Researcher: The target is a putative Fis family transcriptional regulator from Mariprofundus ferrooxydans, possibly just one domain of it.

Target sequence: MPDETRRQRVLVVDDDPVQLEYYMAVLESDYDVMTAHSINDAIEMLRRGTPVDALASDMYLGRGRSGIDLLAWVGEHQPDLITRFVIISGNPVVDTGAYSVRVIMKPVDPGELLQSVSMLLEQGPEQTITAG

Starting minibinder: MSREERRRRYERRRRSFRAFLRQFPIRMRELFEELENLEEDEEGRERRIYILRRIYYAMSNLINLTPIMAREEEEQAEDEEEEQ

Here is the predicted structure of the unmutated complex.
Amino acid sequence: MPDETRRQRVLVVDDDPVQLEYYMAVLESDYDVMTAHSINDAIEMLRRGTPVDALASDMYLGRGRSGIDLLAWVGEHQPDLITRFVIISGNPVVDTGAYSVRVIMKPVDPGELLQSVSMLLEQGPEQTITAG
Amino acid sequence: MSREERRRRYERRRRSFRAFLRQFPIRMRELFEELENLEEDEEGRERRIYILRRIYYAMSNLINLTPIMAREEEEQAEDEEEEQ
């Protein structure tokens, strides 16, 4: 029998497993949470057409790759997701490149994460944010 | 929100919180072991800062989650008492 209840789906990307468990613990009570440990895993999930309603990515994804690289890929391949994207960073100075996206500072406050995701999900897909 | 919805939300968060508590000491052990094995070159010094930041974030995460879970346990206990 199909499960007809669908919670909104949030993909969280971070190469640190204890950070992923934290984000799961904060978000899973309200959302269907998917996790990826690398930029390649995240891209493969998105490329397969997995439905994702919001995306939160750590700034550092290991091996010289970043959340900005993932954001660039999303902008090229699934641009509707740009308005549903947040970067999580321990560095107060963040250059998000061609796109203007929200940034959450580490250490991540549970309330701030929940509020940011909720705000992303309440925006309509027609309100695309682009860098000028 | 219905009482049954509150129970389901509580159970999801309880599972996730317990998973975090299980992973936390495992990850801390890995990070401290790496600190002890770092070489004394420039790459080792940079890696030390990176590892220390990860430890700091993990400890902050634990501090943030503990009072949330404690409050939800009290609310769940109150709901169960009302059912009796």
């Amino acid at each position: 029998m199909p499960d007809e209840t669908r919670r909104q789906r949030v993909l969280v990307v971070d190469d640190d497993p204890v950070q992923l468990e934290y984000y799961m613990a904060v978000l899973e009570s309200d959302y269907d949470v998917m996790t990826a440990h690398s930029i390649n895993d995240a891209i493969e999930m998105l490329r397969r057409g997995t439905p994702v309603d919001a995306l939160a990515s750590d700034m550092y994804l290991g091996r010289g790759r970043s959340g900005i690289d993932l954001l660039a890929w999303v902008g090229e391949h699934q641009p509707d997701l740009i308005t549903r994207f947040v970067i999580i960073s321990g560095n107060p100075v963040v250059d998000t490149g061609a796109y203007s996206v929200r940034v959450i500072m580490k250490p991540v406050d549970p309330g701030e994460l929940l509020q940011s995701v909720s705000m992303l999900l309440e925006q309509g897909p027609e309100q695309t944010i682009t860098a000028g | 929100m219905s009482r049954e919805e509150r129970r389901r939300r509580y159970e999801r968060r309880r599972r996730s919180f317990r998973a975090f508590l299980r992973q936390f000491p495992i990850r801390m052990r890995e990070l401290f072991e790496e600190l002890e094995n770092l070489e004394e070159d420039e790459e080792g010094r940079e890696r030390r800062i990176y590892i220390l930041r990860r430890i700091y974030y993990a400890m902050s995460n634990l501090i943030n989650l503990t009072p949330i879970m404690a409050r939800e346990e009290e609310e769940q206990a109150e709901d169960e008492e009302e059912e009796q």

Modeller: All structures and binding effects here are inferred by computation, not observed.

Researcher: True or false: mutating the binder's asparagine 61 to glutamine would raise predicted affinity.

Modeller: False; predicted affinity falls sharply, so the starting design remains the reference. Both amides, on the binder's second helix, hydrogen-bond to target Gln19 and rest against Tyr22. Glutamine is one carbon longer, but the contacts don't explain the loss.

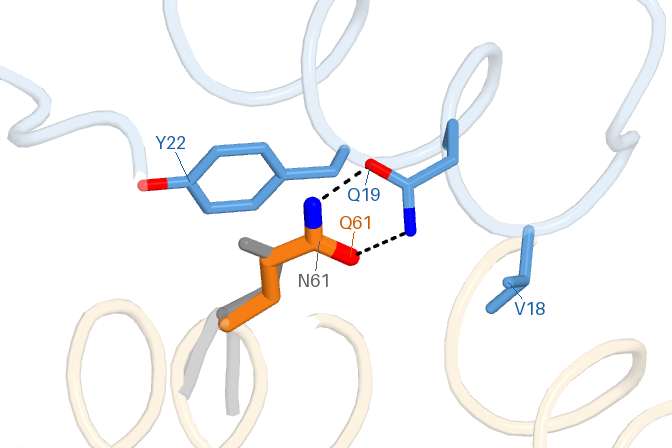
Asparagine 61 to glutamine, with the old side chain gray, the new one orange, and target Val18, Gln19 and Tyr22 blue. The close-ups each come from a single predicted structure, whose polar contacts are dashed; a bond that most other predictions lack is treated as absent in the text.

Researcher: Does predicted binding go down with asparagine 61 to alanine?

Modeller: No, it goes up, and this becomes the reference. Alanine gives up the hydrogen bond to target Gln19 but still touches Tyr22, while the backbone of binder Tyr57 now bonds to Gln19. The small methyl group may let the helix settle more comfortably.

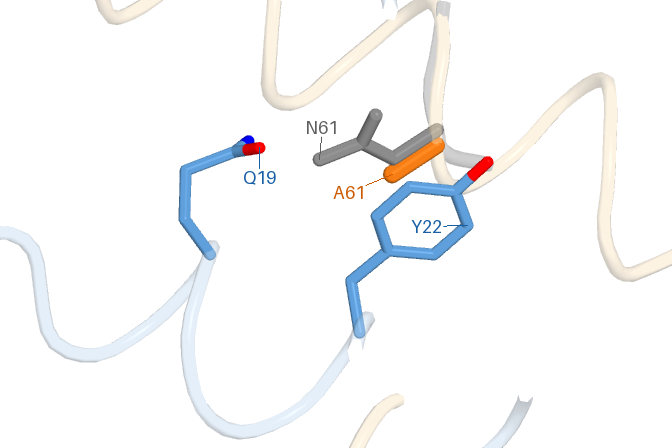
Asparagine 61 to alanine, beside target Gln19 and Tyr22.

Researcher: What is the expected outcome of glutamine 23 to methionine?

Modeller: Likely comparable to the reference, so it is not kept. On the first helix, glutamine touches target Glu21, and the greasier methionine also reaches Pro17 and Val18. Binder Arg27 loses its contact with Pro17, perhaps offsetting that gain.

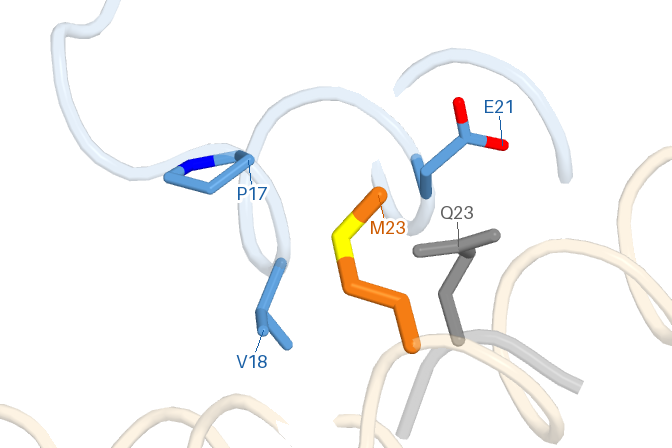
Glutamine 23 to methionine, near target Pro17, Val18 and Glu21.

Researcher: Rate phenylalanine 20 to glutamate as positive, negative or null for predicted affinity.

Modeller: Strongly negative, most likely; phenylalanine stays. Its ring lies against target Val18, Glu21 and Tyr22, whereas glutamate only grazes Pro17 and Val18, and the binder shifts. A carboxylate probably cannot replace that nonpolar packing, especially near the acidic Glu21.

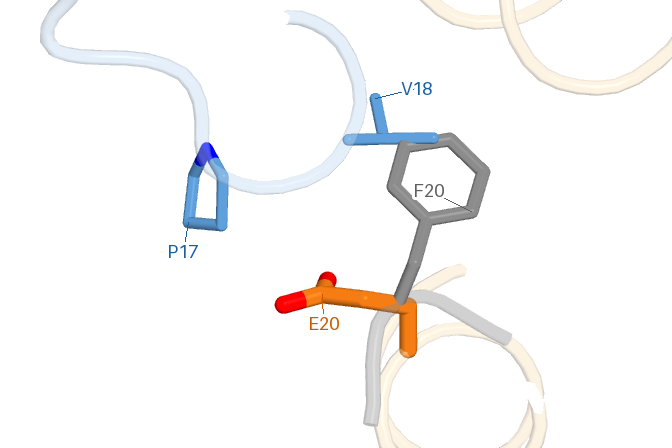
Phenylalanine 20 to glutamate near target Pro17 and Val18, with the old binder overlaid on the new pose.

Researcher: Is combining serine 16 to asparagine, phenylalanine 17 to tyrosine, alanine 19 to serine and serine 60 to aspartate an improvement or a regression?

Modeller: A large predicted regression, and it is dropped. In the reference, binder Ser16 touches target Ala25 and hydrogen-bonds to Glu28, Ser60 meets Pro107, and the other two are marginal. The candidate has no reliable placement, and no single mutation can be blamed.

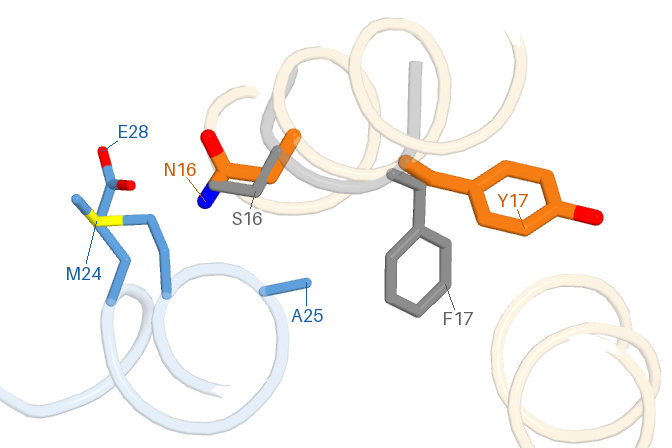
Serine 16 to asparagine and phenylalanine 17 to tyrosine, overlaid on the earlier pose near target Met24, Ala25 and Glu28.

Researcher: True or false: alanine 61 to aspartate would boost predicted affinity.

Modeller: False; it is predicted to plunge, so alanine stays. The methyl's contact with target Tyr22 gives way to an uncertain binding mode. Burying a negative charge beside that aromatic ring is plausibly costly.

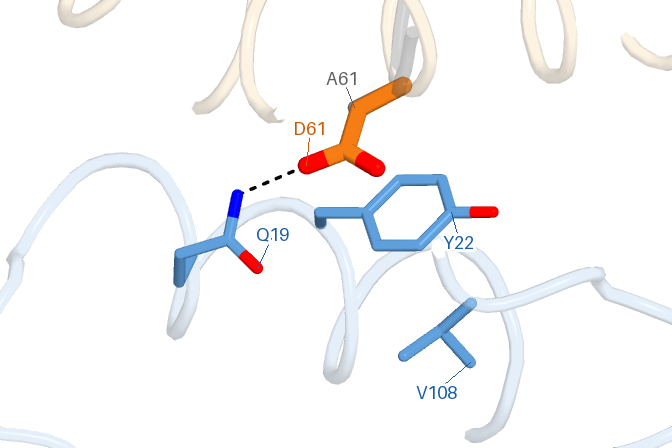
Alanine 61 to aspartate, near target Gln19, Tyr22 and Val108.

Researcher: After leucine 65 to lysine, does modelled binding weaken?

Modeller: Yes, greatly, and the mutation is discarded. Leucine, on the second helix, packs against target Tyr22 and Ala25. Lysine leaves Tyr22 and forms salt bridges with Glu21 and Glu28 in a different pose. Those charge pairs apparently cannot repay the lost hydrophobic fit.

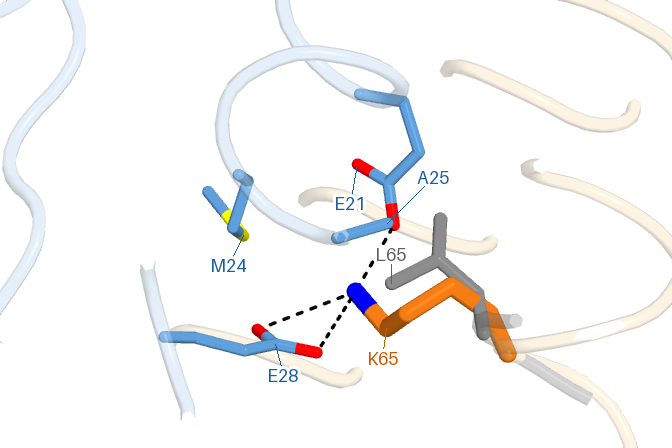
Leucine 65 to lysine near target Glu21, Ala25 and Glu28, with the old binder overlaid on the new pose.

Researcher: Give the expected binding outcome of proline 25 to isoleucine.

Modeller: Likely improved, making this the reference. Neither residue steadily touches the target, and binder Arg9 and Arg13 actually lose contacts with target Ser29 and Ala25, respectively. The contacts don't explain the gain, though replacing a proline may steady the first helix.

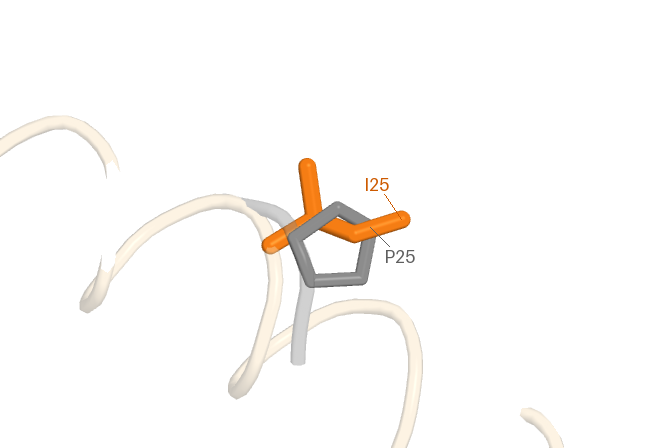
Proline 25 to isoleucine, with no target residue close enough to draw.

Researcher: How do you rate arginine 12 to leucine, phenylalanine 20 to histidine, tyrosine 56 to serine and alanine 58 to valine together?

Modeller: Very negative for predicted affinity, so none is kept. No convincing pose emerges. The reference has binder Arg12 against target Glu28, Phe20 against Val18, Glu21 and Tyr22, and Tyr56 against Pro107, with Ala58 hardly involved. Losing two hydrophobic rings may matter, but the effects are inseparable.

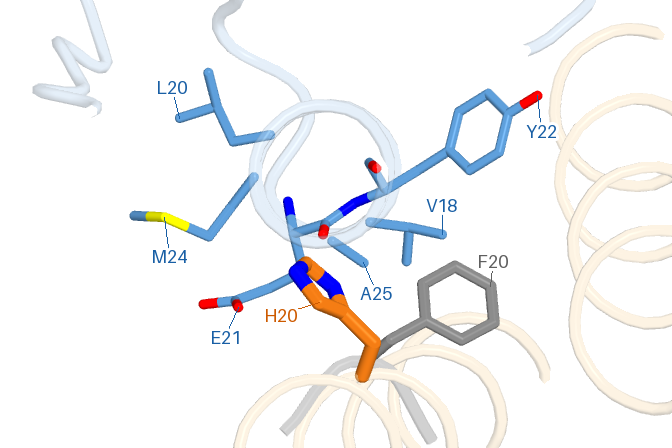
Phenylalanine 20 to histidine, overlaid on the earlier pose near target Val18, Glu21 and Tyr22.

Researcher: Is tyrosine 57 to leucine a predicted improvement or a regression?

Modeller: Neither; it is on par, and the reference stands. Leucine preserves both the packing against the target's Lys106 and Pro107 loop and the backbone hydrogen bond to Gln19. The aromatic ring and its hydroxyl seem dispensable.

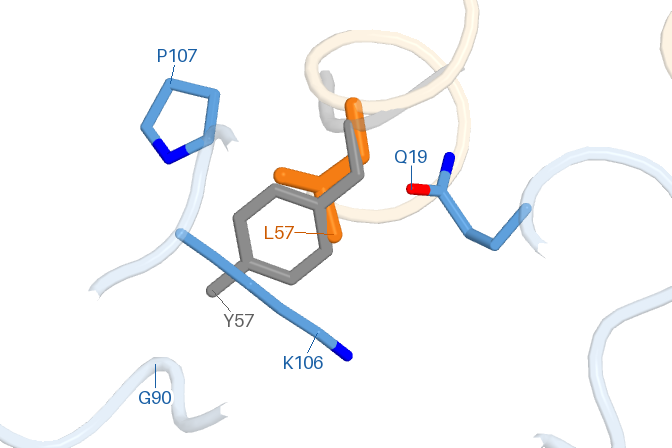
Tyrosine 57 to leucine, beside target Gln19, Lys106 and Pro107.

Researcher: True or false: arginine 9 to asparagine would increase computed affinity.

Modeller: False; computed affinity stays level, and arginine remains. In this reference it only brushes target Ser29, so there seems little to lose when the shorter asparagine makes no lasting contact.

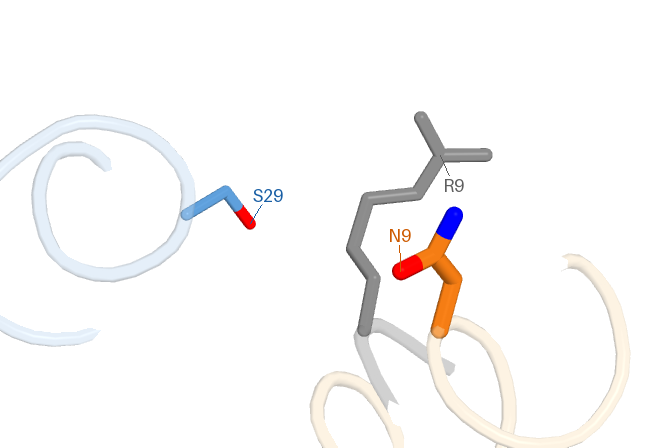
Arginine 9 to asparagine, near target Ser29.

Researcher: Does predicted binding drop with arginine 12 to glutamine, serine 16 to leucine, tyrosine 50 to leucine and alanine 61 to glutamate?

Modeller: Yes, steeply, so the reference holds. The candidate cannot be placed with confidence. Binder Arg12 and Ser16 normally meet target Glu28, and Tyr50 is peripheral. Glutamate where Ala61 meets target Tyr22 recalls the aspartate result, but it is only one suspect.

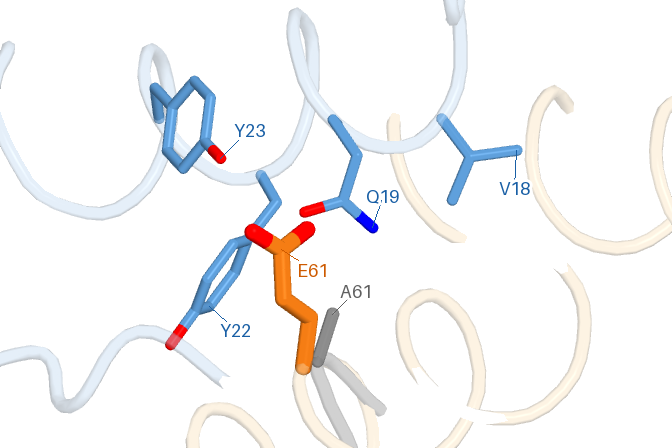
Alanine 61 to glutamate, overlaid on the earlier pose near target Gln19 and Tyr22.

Researcher: What is expected from serine 16 to histidine, arginine 54 to aspartate, alanine 61 to tyrosine and asparagine 64 to isoleucine?

Modeller: Binding is likely comparable, and the set is not adopted. Binder Tyr61 extends beyond target Tyr22 to Gln19, Pro107 and Val108, hydrogen-bonding to the Val108 backbone. However, binder Asp54 faces target Asp16 with like charge instead of a salt bridge. His16 and Ile64 keep packing but lose their predecessors' hydrogen bonds, to target Glu28 and to Tyr22 and Val108, respectively. Gains and losses may cancel, and position 61 can evidently hold a large ring in this setting.

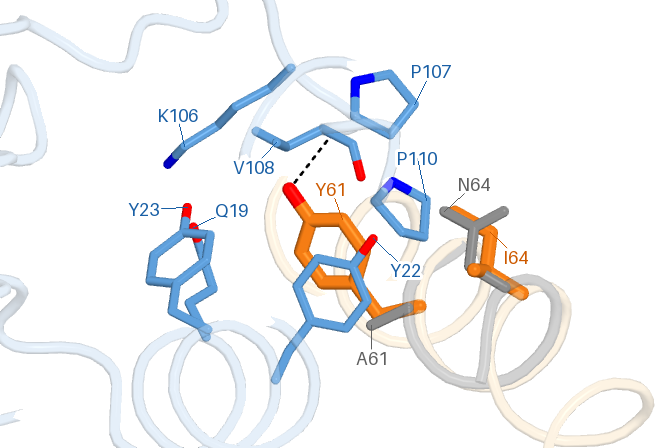
Alanine 61 to tyrosine and asparagine 64 to isoleucine, near target Tyr22, Pro107, Val108 and Pro110.

Researcher: Positive, negative or null: phenylalanine 24 to glutamate, tyrosine 56 to phenylalanine, tyrosine 57 to tryptophan and alanine 61 to leucine?

Modeller: Heavily negative for predicted binding, and all are dropped. In the reference, binder Phe24 skims target Val18, both tyrosines lean on Pro107, and Ala61 meets Tyr22. Enlarging positions 57 and 61 together might crowd the interface, but without a trustworthy pose that is conjecture.

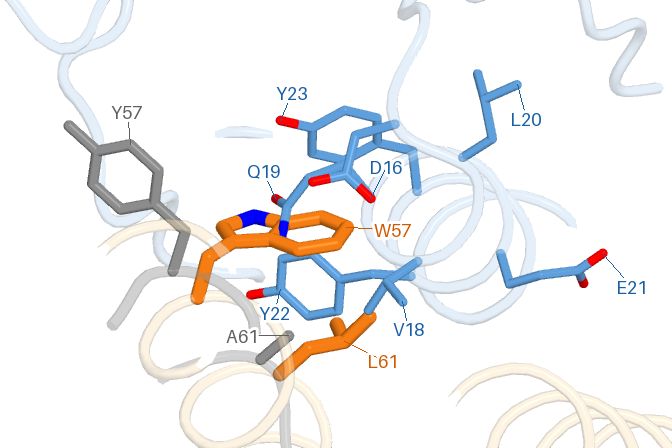
Tyrosine 57 to tryptophan and alanine 61 to leucine, overlaid on the earlier pose near target Val18, Gln19 and Tyr22.

Researcher: Does alanine 19 to glutamate improve on the reference or regress?

Modeller: Neither; predicted binding is on par, so alanine stays. It scarcely reaches target Glu21, while glutamate packs against that residue and brings a like charge close. Added contact may balance the repulsion.

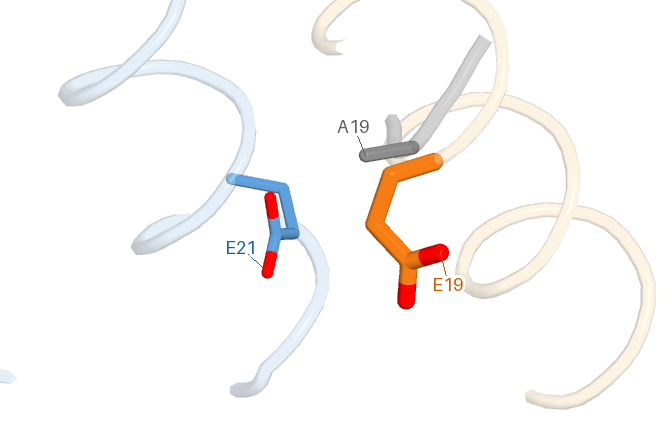
Alanine 19 to glutamate, beside target Glu21.

Researcher: True or false: arginine 12 to tyrosine, phenylalanine 24 to leucine, arginine 54 to lysine and tyrosine 57 to glutamine would together raise predicted affinity.

Modeller: False; predicted affinity goes down, and the reference is unchanged. Positions 12 and 24 keep similar contacts. Binder Lys54 retains the salt bridge to target Asp16 but sits near the positive Lys106, and binder Gln57 loses the contact with Pro107. Either could contribute.

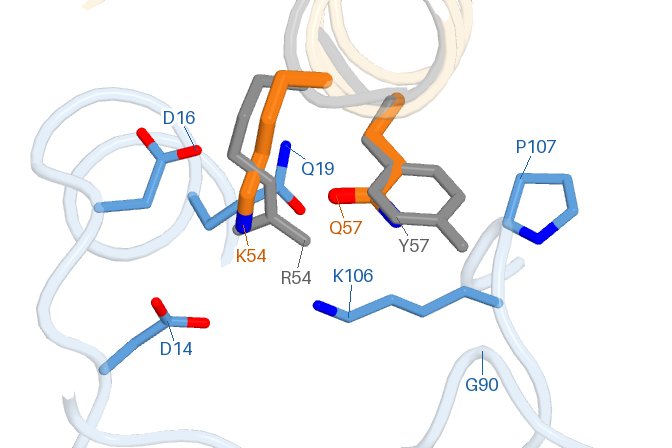
Arginine 54 to lysine and tyrosine 57 to glutamine, near target Asp16, Lys106 and Pro107.

Researcher: Does tyrosine 57 to valine lower modelled binding?

Modeller: Yes, so it is not kept. Valine still touches target Lys106 but loses the Pro107 contact and the backbone hydrogen bond to Gln19. Since leucine keeps both, valine is probably too short, or its branching suits the helix less well.

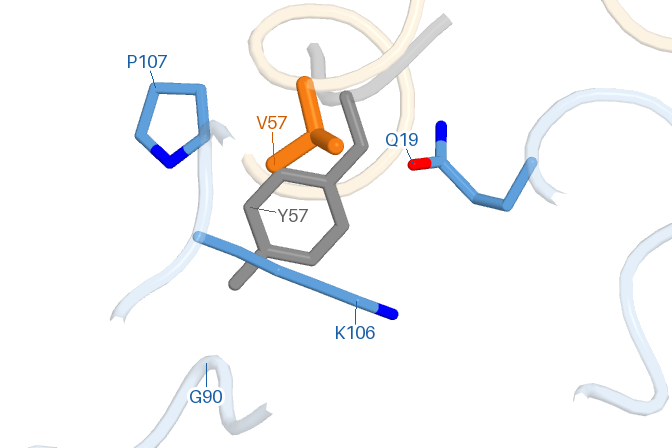
Tyrosine 57 to valine, beside target Gln19, Lys106 and Pro107.

Researcher: Report the expected outcome of tyrosine 10 to phenylalanine, glutamine 23 to methionine, tyrosine 57 to leucine and proline 67 to arginine.

Modeller: Likely improved, and all four enter the reference. Binder Met23 adds contacts with target Pro17 and Val18, and Leu57 preserves the tyrosine's contacts, though each is neutral alone. Positions 10 and 67 have no stable target contact. Elsewhere, binder Arg9 gains a salt bridge to target Asp30, and Arg12 a hydrogen bond to the Ser29 backbone. Removing another helical proline may help, but no mutation can take sole credit.

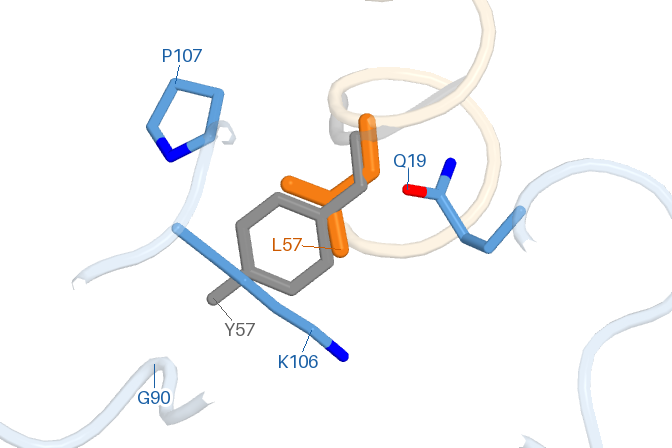
Tyrosine 57 to leucine, near target Gln19, Gly90, Lys106 and Pro107.

Researcher: Rate arginine 12 to tyrosine, phenylalanine 17 to lysine, alanine 61 to arginine and isoleucine 68 to valine.

Modeller: Strongly negative for expected affinity, so none carries forward. No dependable pose is found. Binder Arg12's hydrogen bonds to the target backbone at Glu28 and Ser29 are at stake, as is the packing of Ala61 on target Tyr22 and Ile68 on Pro110; Phe17 is marginal. Charge at 61 is again a suspect, though not isolated.

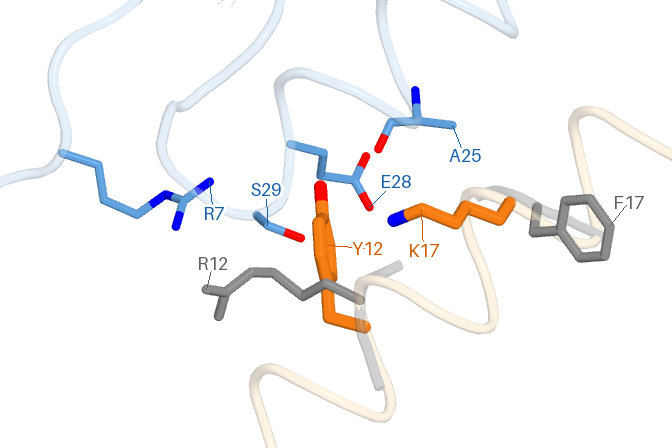
Arginine 12 to tyrosine and phenylalanine 17 to lysine, overlaid on the earlier pose near target Arg7, Ala25, Glu28 and Ser29.

Researcher: Which design is best overall?

Modeller: The one carrying Phe10, Met23, Ile25, Leu57, Ala61 and Arg67. It is predicted to bind far better than the start, with a confidently modelled interface.

Final sequence: MSREERRRRFERRRRSFRAFLRMFIIRMRELFEELENLEEDEEGRERRIYILRRIYLAMSALINLTRIMAREEEEQAEDEEEEQ

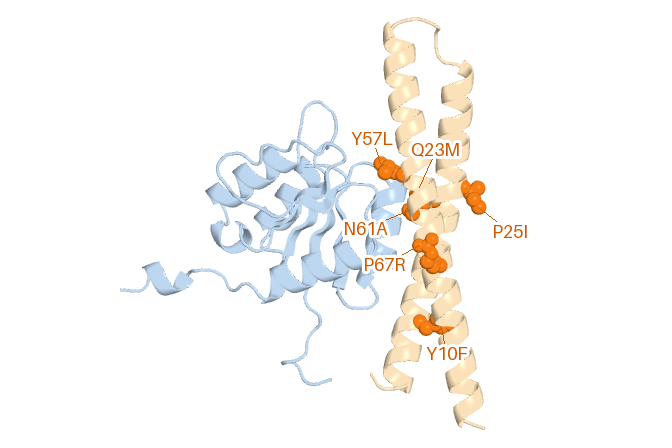
The final complex, with the target pale blue, the binder pale orange and the side chains that differ from the start as orange spheres.

Researcher: What does this target want from a binder?

Modeller: The predictions favor hydrophobic cover for the target helix bearing Val18, Tyr22 and Ala25, supplied by binder Phe20, Leu65 and Ala61. At 57 they favor leucine or tyrosine, which reach target Pro107, over valine. Binder Tyr56, Ser60 and Ile68 extend the packing over target Pro107 and Pro110.

Polar contacts surround that core: binder Arg9, Arg12, Arg13 and Ser16 along target Ala25 to Asp30, Arg54 with Asp16, and Asn64 with Tyr22, although their individual importance is less clear. The predictions also favor replacing helical prolines, most clearly at 25. They argue against charges at binder positions 20, 61 and 65, and against glutamine at 61, even where a salt bridge or hydrogen bond is on offer.